The target is the deoxyguanosine triphosphohydrolase inhibitor.

Target sequence: MGRLYSGNLAAYKSALEGLEVLGCNVKITHEVVTERRVRAINIEVSMMTSGDMMGKESFMHYDDDVLFNTCTAWMRGLAEAISSWK

Starting nanobody, numbered sequentially along the chain: EVQLLESGGGEVQPGGSLRLSCAASGFTISSNPVSWYRQAPGKQREWVSTILRDGEGLYAESVKGRFTISRDNAKNTLYLQMSSLRAEDTAVYYCAKLGYSSSPRPRGWLYYWGQGTLVTVKP

Modelled complex:
């Protein structure tokens, strides 16, 4: 279904770009854990210059809106934490 | 030295409420984003909520509308007000802060964690 992508995908992409602007490398992997029941997104964020781990989290849900909105919120919080150190 | 101390956990019936506290020292809570995480038995730790420096709360979608993150800057204390609790909310809850450590073990960016407080929602 193509209806999911407009608003929440844009916010997701913006949060990801926010981390990249701060000098982070963001590695994202997706899994389908069971048939069509849940999707998992794993996000690892490291500082590009040092390779230091800045954040690592796994998100799992059967509803893609819930899944992507949770990922977006977490990435926004992480970006602010990183920017507070400058 | 950054320290975080959680309290307020306990047993509660489904639909009930609890307020968790996290007393922070070694940094100013209003100048740093601070988060709640939780870990249920046998599961990976999961992110719950973050309060931003401007006071905006961010939430995992599964707790949005039921949990409220807040802080008391004068007490340097973070709170998580939990309501409409469900069995799947049973976990040890941790507060956390991202920071840089220049110590040799480990050096770099890392989370500072509290020891956790147990929340049990009875079946």

All structures and binding effects described here are computed predictions, and none is an experimental measurement.

## Variant 1: positions 58 and 107

The first variant combines p.Leu58Tyr with p.Arg107Thr. In the starting binder, Leu58 of CDR2 rests against the target's helical Ala73 and Arg76, while Arg107 of CDR3 only grazes target Asp52. Once both substitutions are made, the predicted interaction is severely undermined, and no reliable complex emerges. Tyrosine may be too bulky against the helix, but the two effects cannot be separated. The starting design remains the parent.

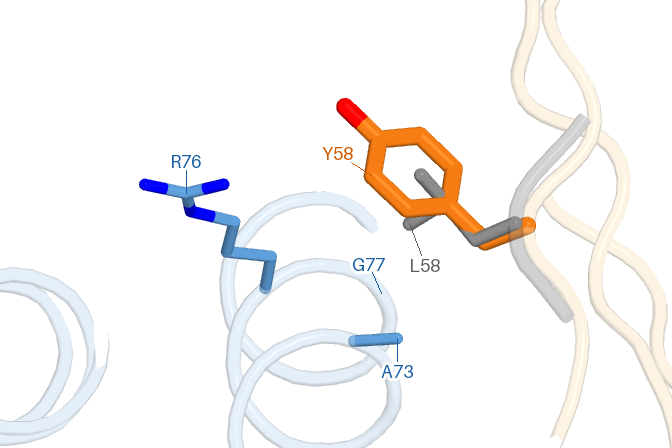
The p.Leu58Tyr site, with the old side chain gray, the new one orange, and target Ala73, Arg76 and Gly77 blue. Dashes in these pictures mark polar contacts in a single prediction; the text goes by what most predictions agree on, which may be fewer bonds.

## Variant 2: positions 100 and 109

Two CDR3 aromatics change through p.Tyr100Phe and p.Trp109Phe. Both original rings lean on target Trp85, and Trp109 also meets target Met54. This variant is predicted to engage the target far less strongly than the parent, with no well-defined pose. The missing hydroxyl, the smaller ring at 109, or both could be responsible.

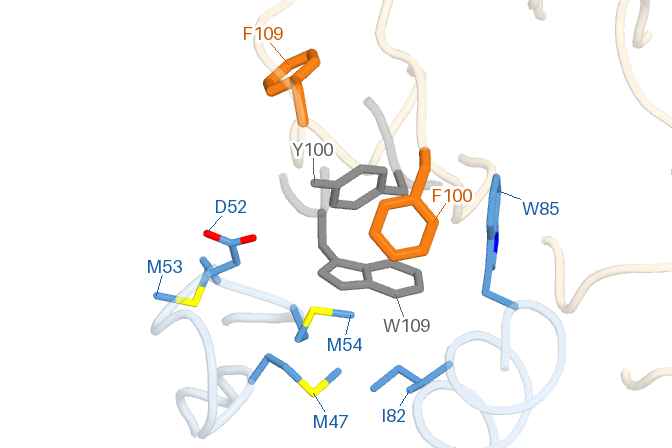
Substitutions p.Tyr100Phe and p.Trp109Phe, overlaid on the parent's pose near target Met47, Met54, Ile82 and Trp85.

## Variant 3: position 52

The single substitution p.Leu52His replaces a CDR2 leucine that lies against Glu80 on the target helix. Benchmarked against the parent, the variant ranks far lower for predicted binding and cannot be placed with confidence. Although Glu80 is charged, leucine probably fits along its methylene stem, where a flat, polar imidazole would sit poorly.

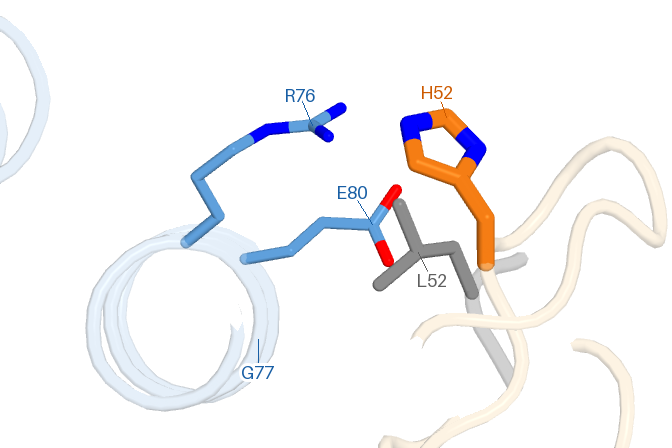
Substitution p.Leu52His, overlaid on the parent's pose beside target Arg76, Gly77 and Glu80.

## Variant 4: positions 52 and 99

Here p.Leu52Asn accompanies p.Gly99Met. Binder Leu52 contacts target Glu80, whereas Gly99 in CDR3 has no consistent partner. After these substitutions, the binder is expected to bind much more loosely, and its position is uncertain. Asparagine gives up hydrophobic surface and methionine may crowd the loop; either could account for the loss.

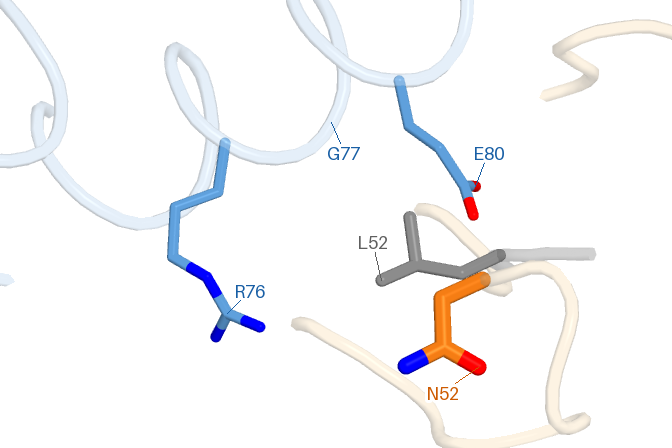
Substitution p.Leu52Asn, superposed on the parent's pose with target Arg76, Gly77 and Glu80.

## Variant 5: position 52

With p.Leu52Lys, a positive charge replaces the leucine next to target Glu80. In this variant, the modelled association is far weaker than in the parent. No dependable pose supports the salt bridge one might imagine. As with histidine, the likely explanation is that the site needs leucine's compact, nonpolar shape.

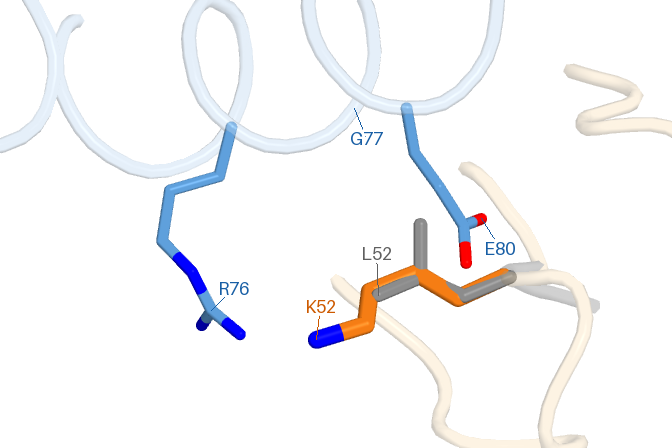
Substitution p.Leu52Lys, placed in the parent's pose next to target Arg76, Gly77 and Glu80.

## Variant 6: positions 33 and 53

This variant pairs p.Pro33Ala with p.Arg53Lys. Pro33 in CDR1 sits against target Glu80 and Ala81. Arg53 in CDR2 lies along target Glu80 and Ser84, makes a salt bridge and a backbone hydrogen bond with Glu80, and hydrogen-bonds to target Ser83. Introduced together, the substitutions greatly improve predicted binding, and the variant becomes the parent.

Ala33 keeps proline's contacts. Lys53 keeps the packing and backbone bond but loses the salt bridge and the Ser83 bond. Elsewhere, binder Trp47 gains target Phe59, binder Trp109 gains packing and a backbone hydrogen bond with target Asp52, and binder Trp47 and Glu61 release target Thr70. The nanobody seems to settle differently, perhaps through relief of proline's constraint or arginine's bulk, but neither substitution can be credited alone.

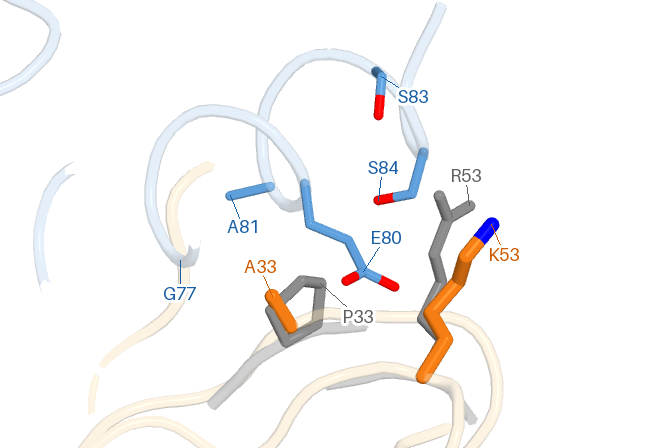
Substitutions p.Pro33Ala and p.Arg53Lys with target Glu80, Ala81, Ser83 and Ser84.

## Variant 7: position 99

In the new parent, Gly99 just brushes target Trp85, and p.Gly99Pro puts a ring into the backbone there. Once it is made, the computed interaction is greatly weakened. Pro99 gains a backbone hydrogen bond to Trp85, but binder Tyr100 leaves that residue and binder Trp109 leaves target Met47. The framework also trades target Phe59 for its former Thr70 contacts. Proline probably bends CDR3 in a way that costs more packing than the hydrogen bond repays.

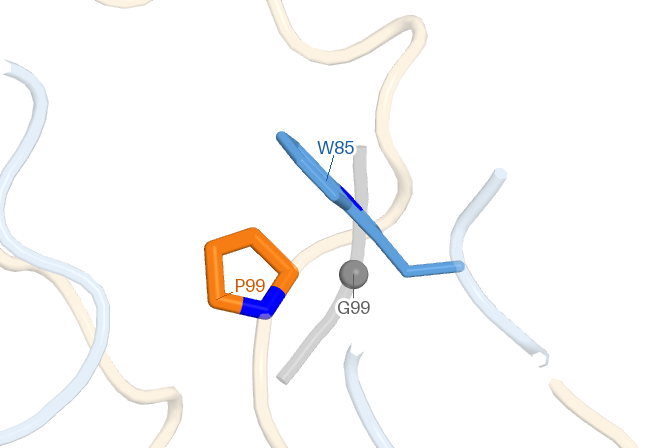
Substitution p.Gly99Pro beside target Trp85.

## Variant 8: positions 56 and 100

Next come p.Glu56Ala and p.Tyr100Gly. Binder Glu56 forms a salt bridge with target Arg76, and Tyr100 rests on target Trp85. The variant is predicted to engage the target much less strongly than the parent. Ala56 has no stable contact, and Gly100 scarcely reaches Trp85. The framework shifts its packing from target Glu57 and Phe59 toward Asn69 and Thr70, and binder Trp109 loses target Met47. Both truncations plausibly contribute, in unknown proportions.

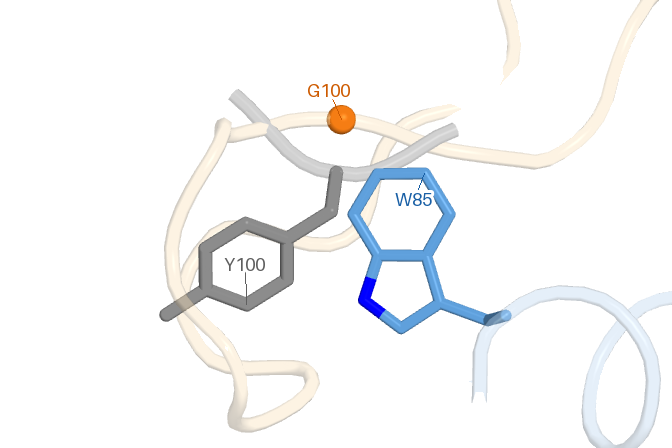
Substitution p.Tyr100Gly near target Trp85, with the parent overlaid on the variant's pose.

## Variant 9: position 111

The substitution p.Tyr111Trp enlarges a CDR3 ring that lies on target Met54 and hydrogen-bonds to its backbone. Against the parent, this variant ranks higher for predicted binding and is carried forward. Trp111 preserves the hydrogen bond and now rests on target Leu78, while binder Leu98 takes up contact with Met54. The indole apparently extends hydrophobic coverage while still supplying a hydrogen-bond donor.

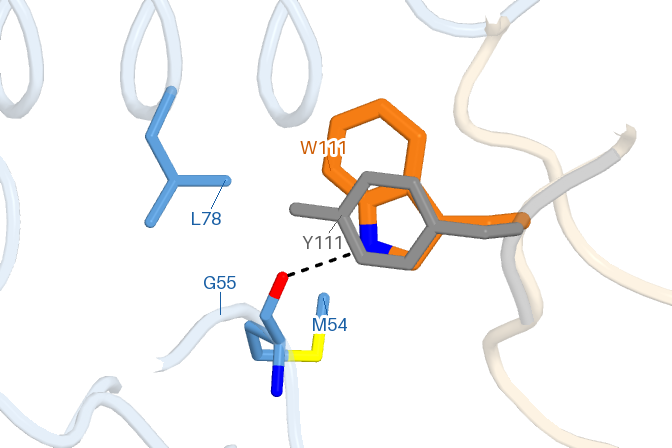
Substitution p.Tyr111Trp with target Met54, Gly55 and Leu78.

## Variant 10: position 109

Now p.Trp109Tyr changes a residue that spans target Met47, Asp52, Met54, Ile82 and Trp85, with a backbone hydrogen bond to Asp52. After this substitution, the binder is expected to bind more loosely. Tyr109 loses Ile82 and Trp85 but keeps the rest. Its ring covers less of this largely nonpolar patch, and its hydroxyl may be poorly accommodated there.

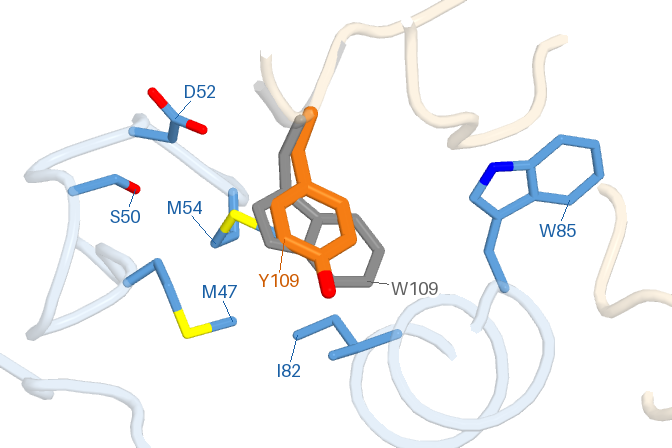
Substitution p.Trp109Tyr among target Met47, Asp52, Met54, Ile82 and Trp85.

## Variant 11: position 50

Thr50 in CDR2 makes only glancing contact with target Gly77, and p.Thr50Asp gives it a negative charge. In this variant, the predicted association is far weaker than in the parent, with no trustworthy pose. A residue can touch little and still be enclosed, so the likely cost is burying a carboxylate against the helix without a partner.

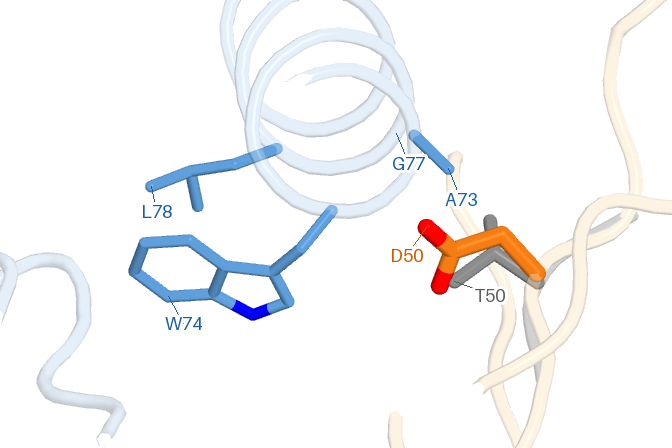
Substitution p.Thr50Asp, overlaid on the parent's pose facing target Ala73, Trp74, Gly77 and Leu78.

## Variant 12: positions 53 and 58

Both p.Lys53Glu and p.Leu58Phe fall in CDR2. Lys53 contacts target Glu80 and Ser84, with a backbone hydrogen bond to the former, and Leu58 covers target Ala73 and Arg76. Introduced into the parent, the pair severely impairs predicted binding and leaves the pose unresolved. Glutamate could repel Glu80, and phenylalanine could crowd the helix, as suggested for tyrosine, though neither effect is isolated.

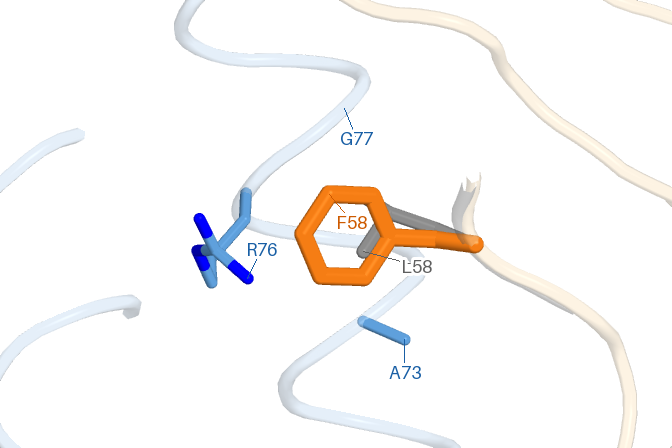
Substitution p.Leu58Phe, superposed on the parent's pose with target Ala73, Arg76 and Gly77.

## Variant 13: positions 52 and 100

Here p.Leu52Trp and p.Tyr100Trp enlarge the side chains that meet target Glu80 and Trp85, respectively. Once they are made, the modelled interaction is badly undermined, and no new contacts can be assigned reliably. The earlier sensitivity of binder position 52 makes crowding there plausible, but Trp100 may contribute too.

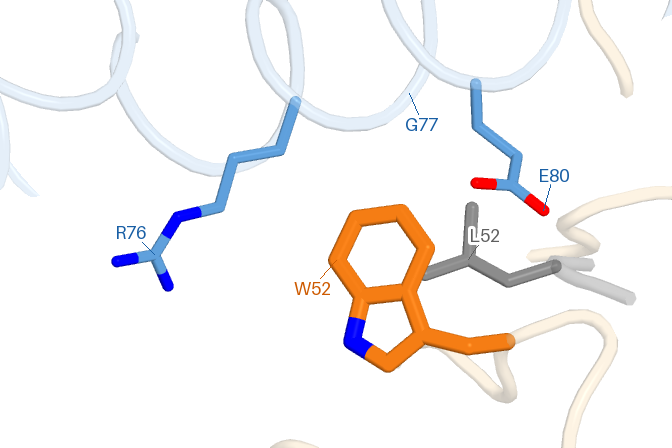
Substitution p.Leu52Trp with target Arg76, Gly77 and Glu80.

## Variant 14: positions 31 and 52

This variant joins p.Ser31Thr to p.Leu52Tyr. Ser31 in CDR1 skims target Ser84, while Leu52 lies on target Glu80. The variant is computed to engage the target far less strongly than the parent and has no convincing pose. The threonine is not tested alone, but the result again fits a need for leucine's shape at binder position 52.

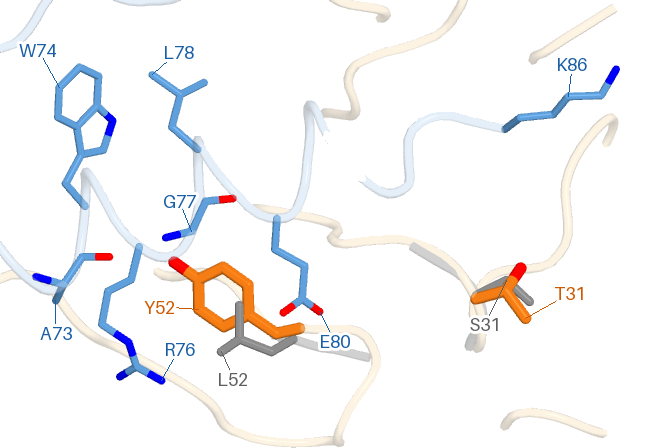
Substitutions p.Ser31Thr and p.Leu52Tyr, overlaid on the parent's pose near target Arg76, Gly77, Glu80 and Lys86.

## Variant 15: position 32

The substitution p.Asn32Tyr alters a CDR1 residue in faint contact with target Ser84, Trp85 and Lys86. Benchmarked against the parent, it ranks lower for predicted binding. Tyr32 now presses on Ser84 and Trp85, and binder Leu98 gains a backbone hydrogen bond to Trp85, while binder Lys53 loses Ser84. The ring may displace the lysine, but the contacts do not clearly explain the decline.

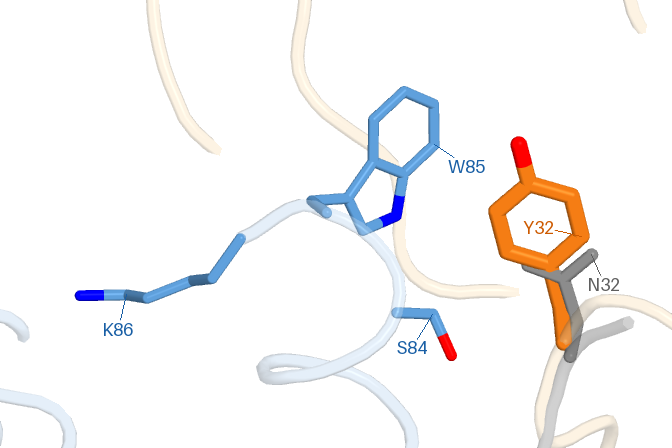
Substitution p.Asn32Tyr beside target Ser84, Trp85 and Lys86.

## Variant 16: position 109

This time p.Trp109Phe comes alone, replacing the indole that reaches target Met47, Asp52, Met54, Ile82 and Trp85. Afterward, the binder is predicted to bind about as before, and the parent is retained. Phe109 keeps Met47, Met54, Trp85 and the backbone bond to Asp52. Since a smaller ring suffices, tyrosine's penalty probably comes from its hydroxyl. This also casts suspicion on p.Tyr100Phe in variant 2, although that parent was different.

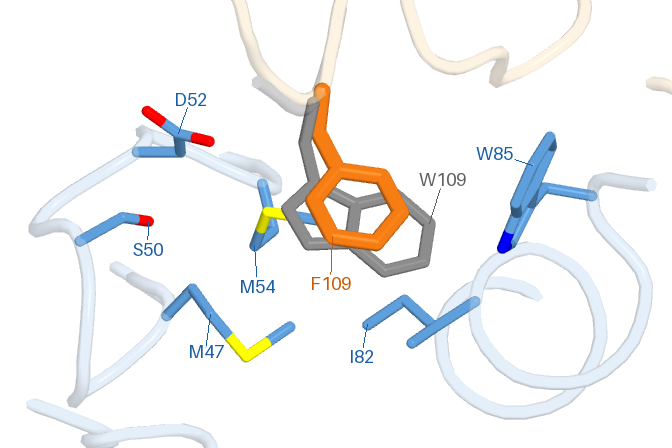
Substitution p.Trp109Phe among target Met47, Asp52, Met54, Ile82 and Trp85.

## Variant 17: positions 109 and 111

Now p.Trp109Phe is combined with p.Trp111Tyr. Binder Trp109 covers the patch around target Met54 and Trp85, while Trp111 touches target Leu78 and bonds to the Met54 backbone. In this variant, the predicted association is weaker than in the parent. Phe109 loses only target Ile82, and Tyr111 keeps the hydrogen bond but misses Leu78. Because p.Trp109Phe alone is about neutral, the loss probably traces to position 111.

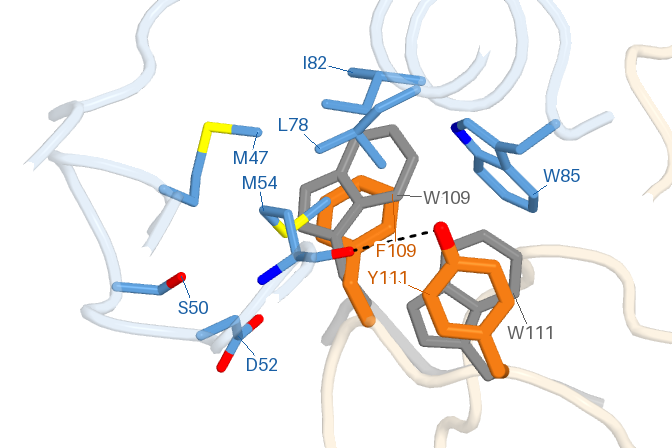
Substitutions p.Trp109Phe and p.Trp111Tyr with target Met47, Met54, Leu78, Ile82 and Trp85.

## Variant 18: positions 33 and 99

Two small residues grow through p.Ala33Met and p.Gly99Ile. Ala33 sits against target Glu80 and Ala81, and Gly99 lightly touches target Trp85. When introduced, these substitutions sharply impair predicted binding, leaving no credible pose. Methionine may collide with the helix, and a β-branched isoleucine may distort CDR3; either could suffice.

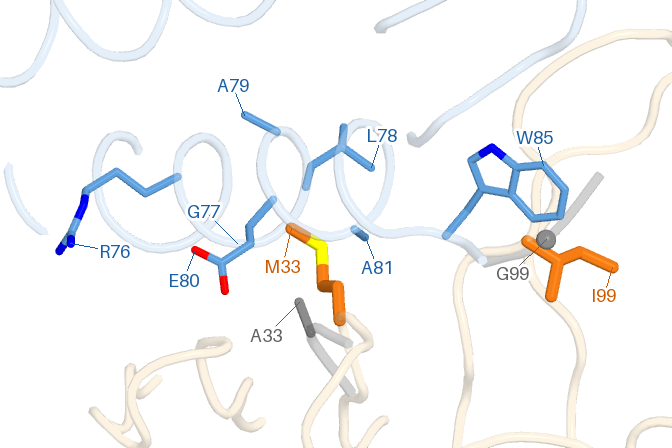
Substitutions p.Ala33Met and p.Gly99Ile, overlaid on the parent's pose near target Gly77, Glu80, Ala81 and Trp85.

## What the predictions favor

The best design is variant 9, which carries p.Pro33Ala, p.Arg53Lys and p.Tyr111Trp. Its interface is modelled with confidence, and its predicted binding is far better than that of the start.

Final sequence: EVQLLESGGGEVQPGGSLRLSCAASGFTISSNAVSWYRQAPGKQREWVSTILKDGEGLYAESVKGRFTISRDNAKNTLYLQMSSLRAEDTAVYYCAKLGYSSSPRPRGWLWYWGQGTLVTVKP

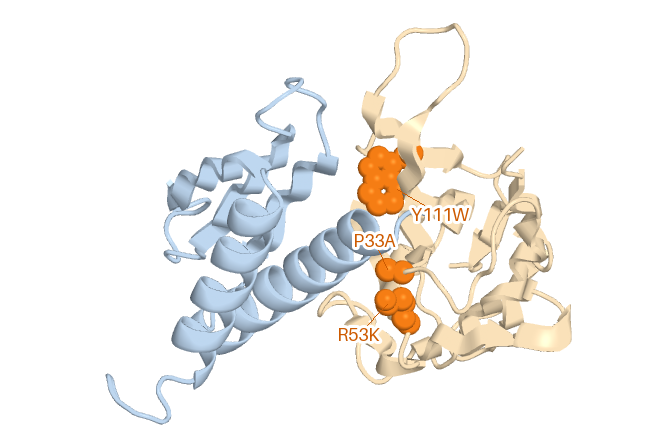
The final complex, with the target pale blue, the binder pale orange, and side chains that differ from the start as orange spheres.

Along the target helix from Ala73 to Ser84, the predictions favor closely fitting, modest side chains. Binder Leu52 is the clearest case, since every variant replacing it falls sharply. Ala33 and Lys53 are favored as a pair. Leu58 and the Glu56 salt bridge to target Arg76 look worth keeping, though the evidence comes only from double substitutions. The binder's framework residues Tyr37 and Trp47 hold target Trp74, with Trp47 also reaching Glu57, Phe59 and Ala73, but neither is varied.

Over the target's nonpolar Met47, Met54, Leu78, Ile82 and Trp85, the predictions favor a hydrophobic, aromatic CDR3. That means tryptophan over tyrosine at 111, tryptophan or phenylalanine over tyrosine at 109, and retaining Leu98 and Tyr100 with a glycine between them. On the binder, they argue against aspartate at 50, polar or bulky replacements at 52, tyrosine at 32 and proline at 99, even where a substitution adds new contacts.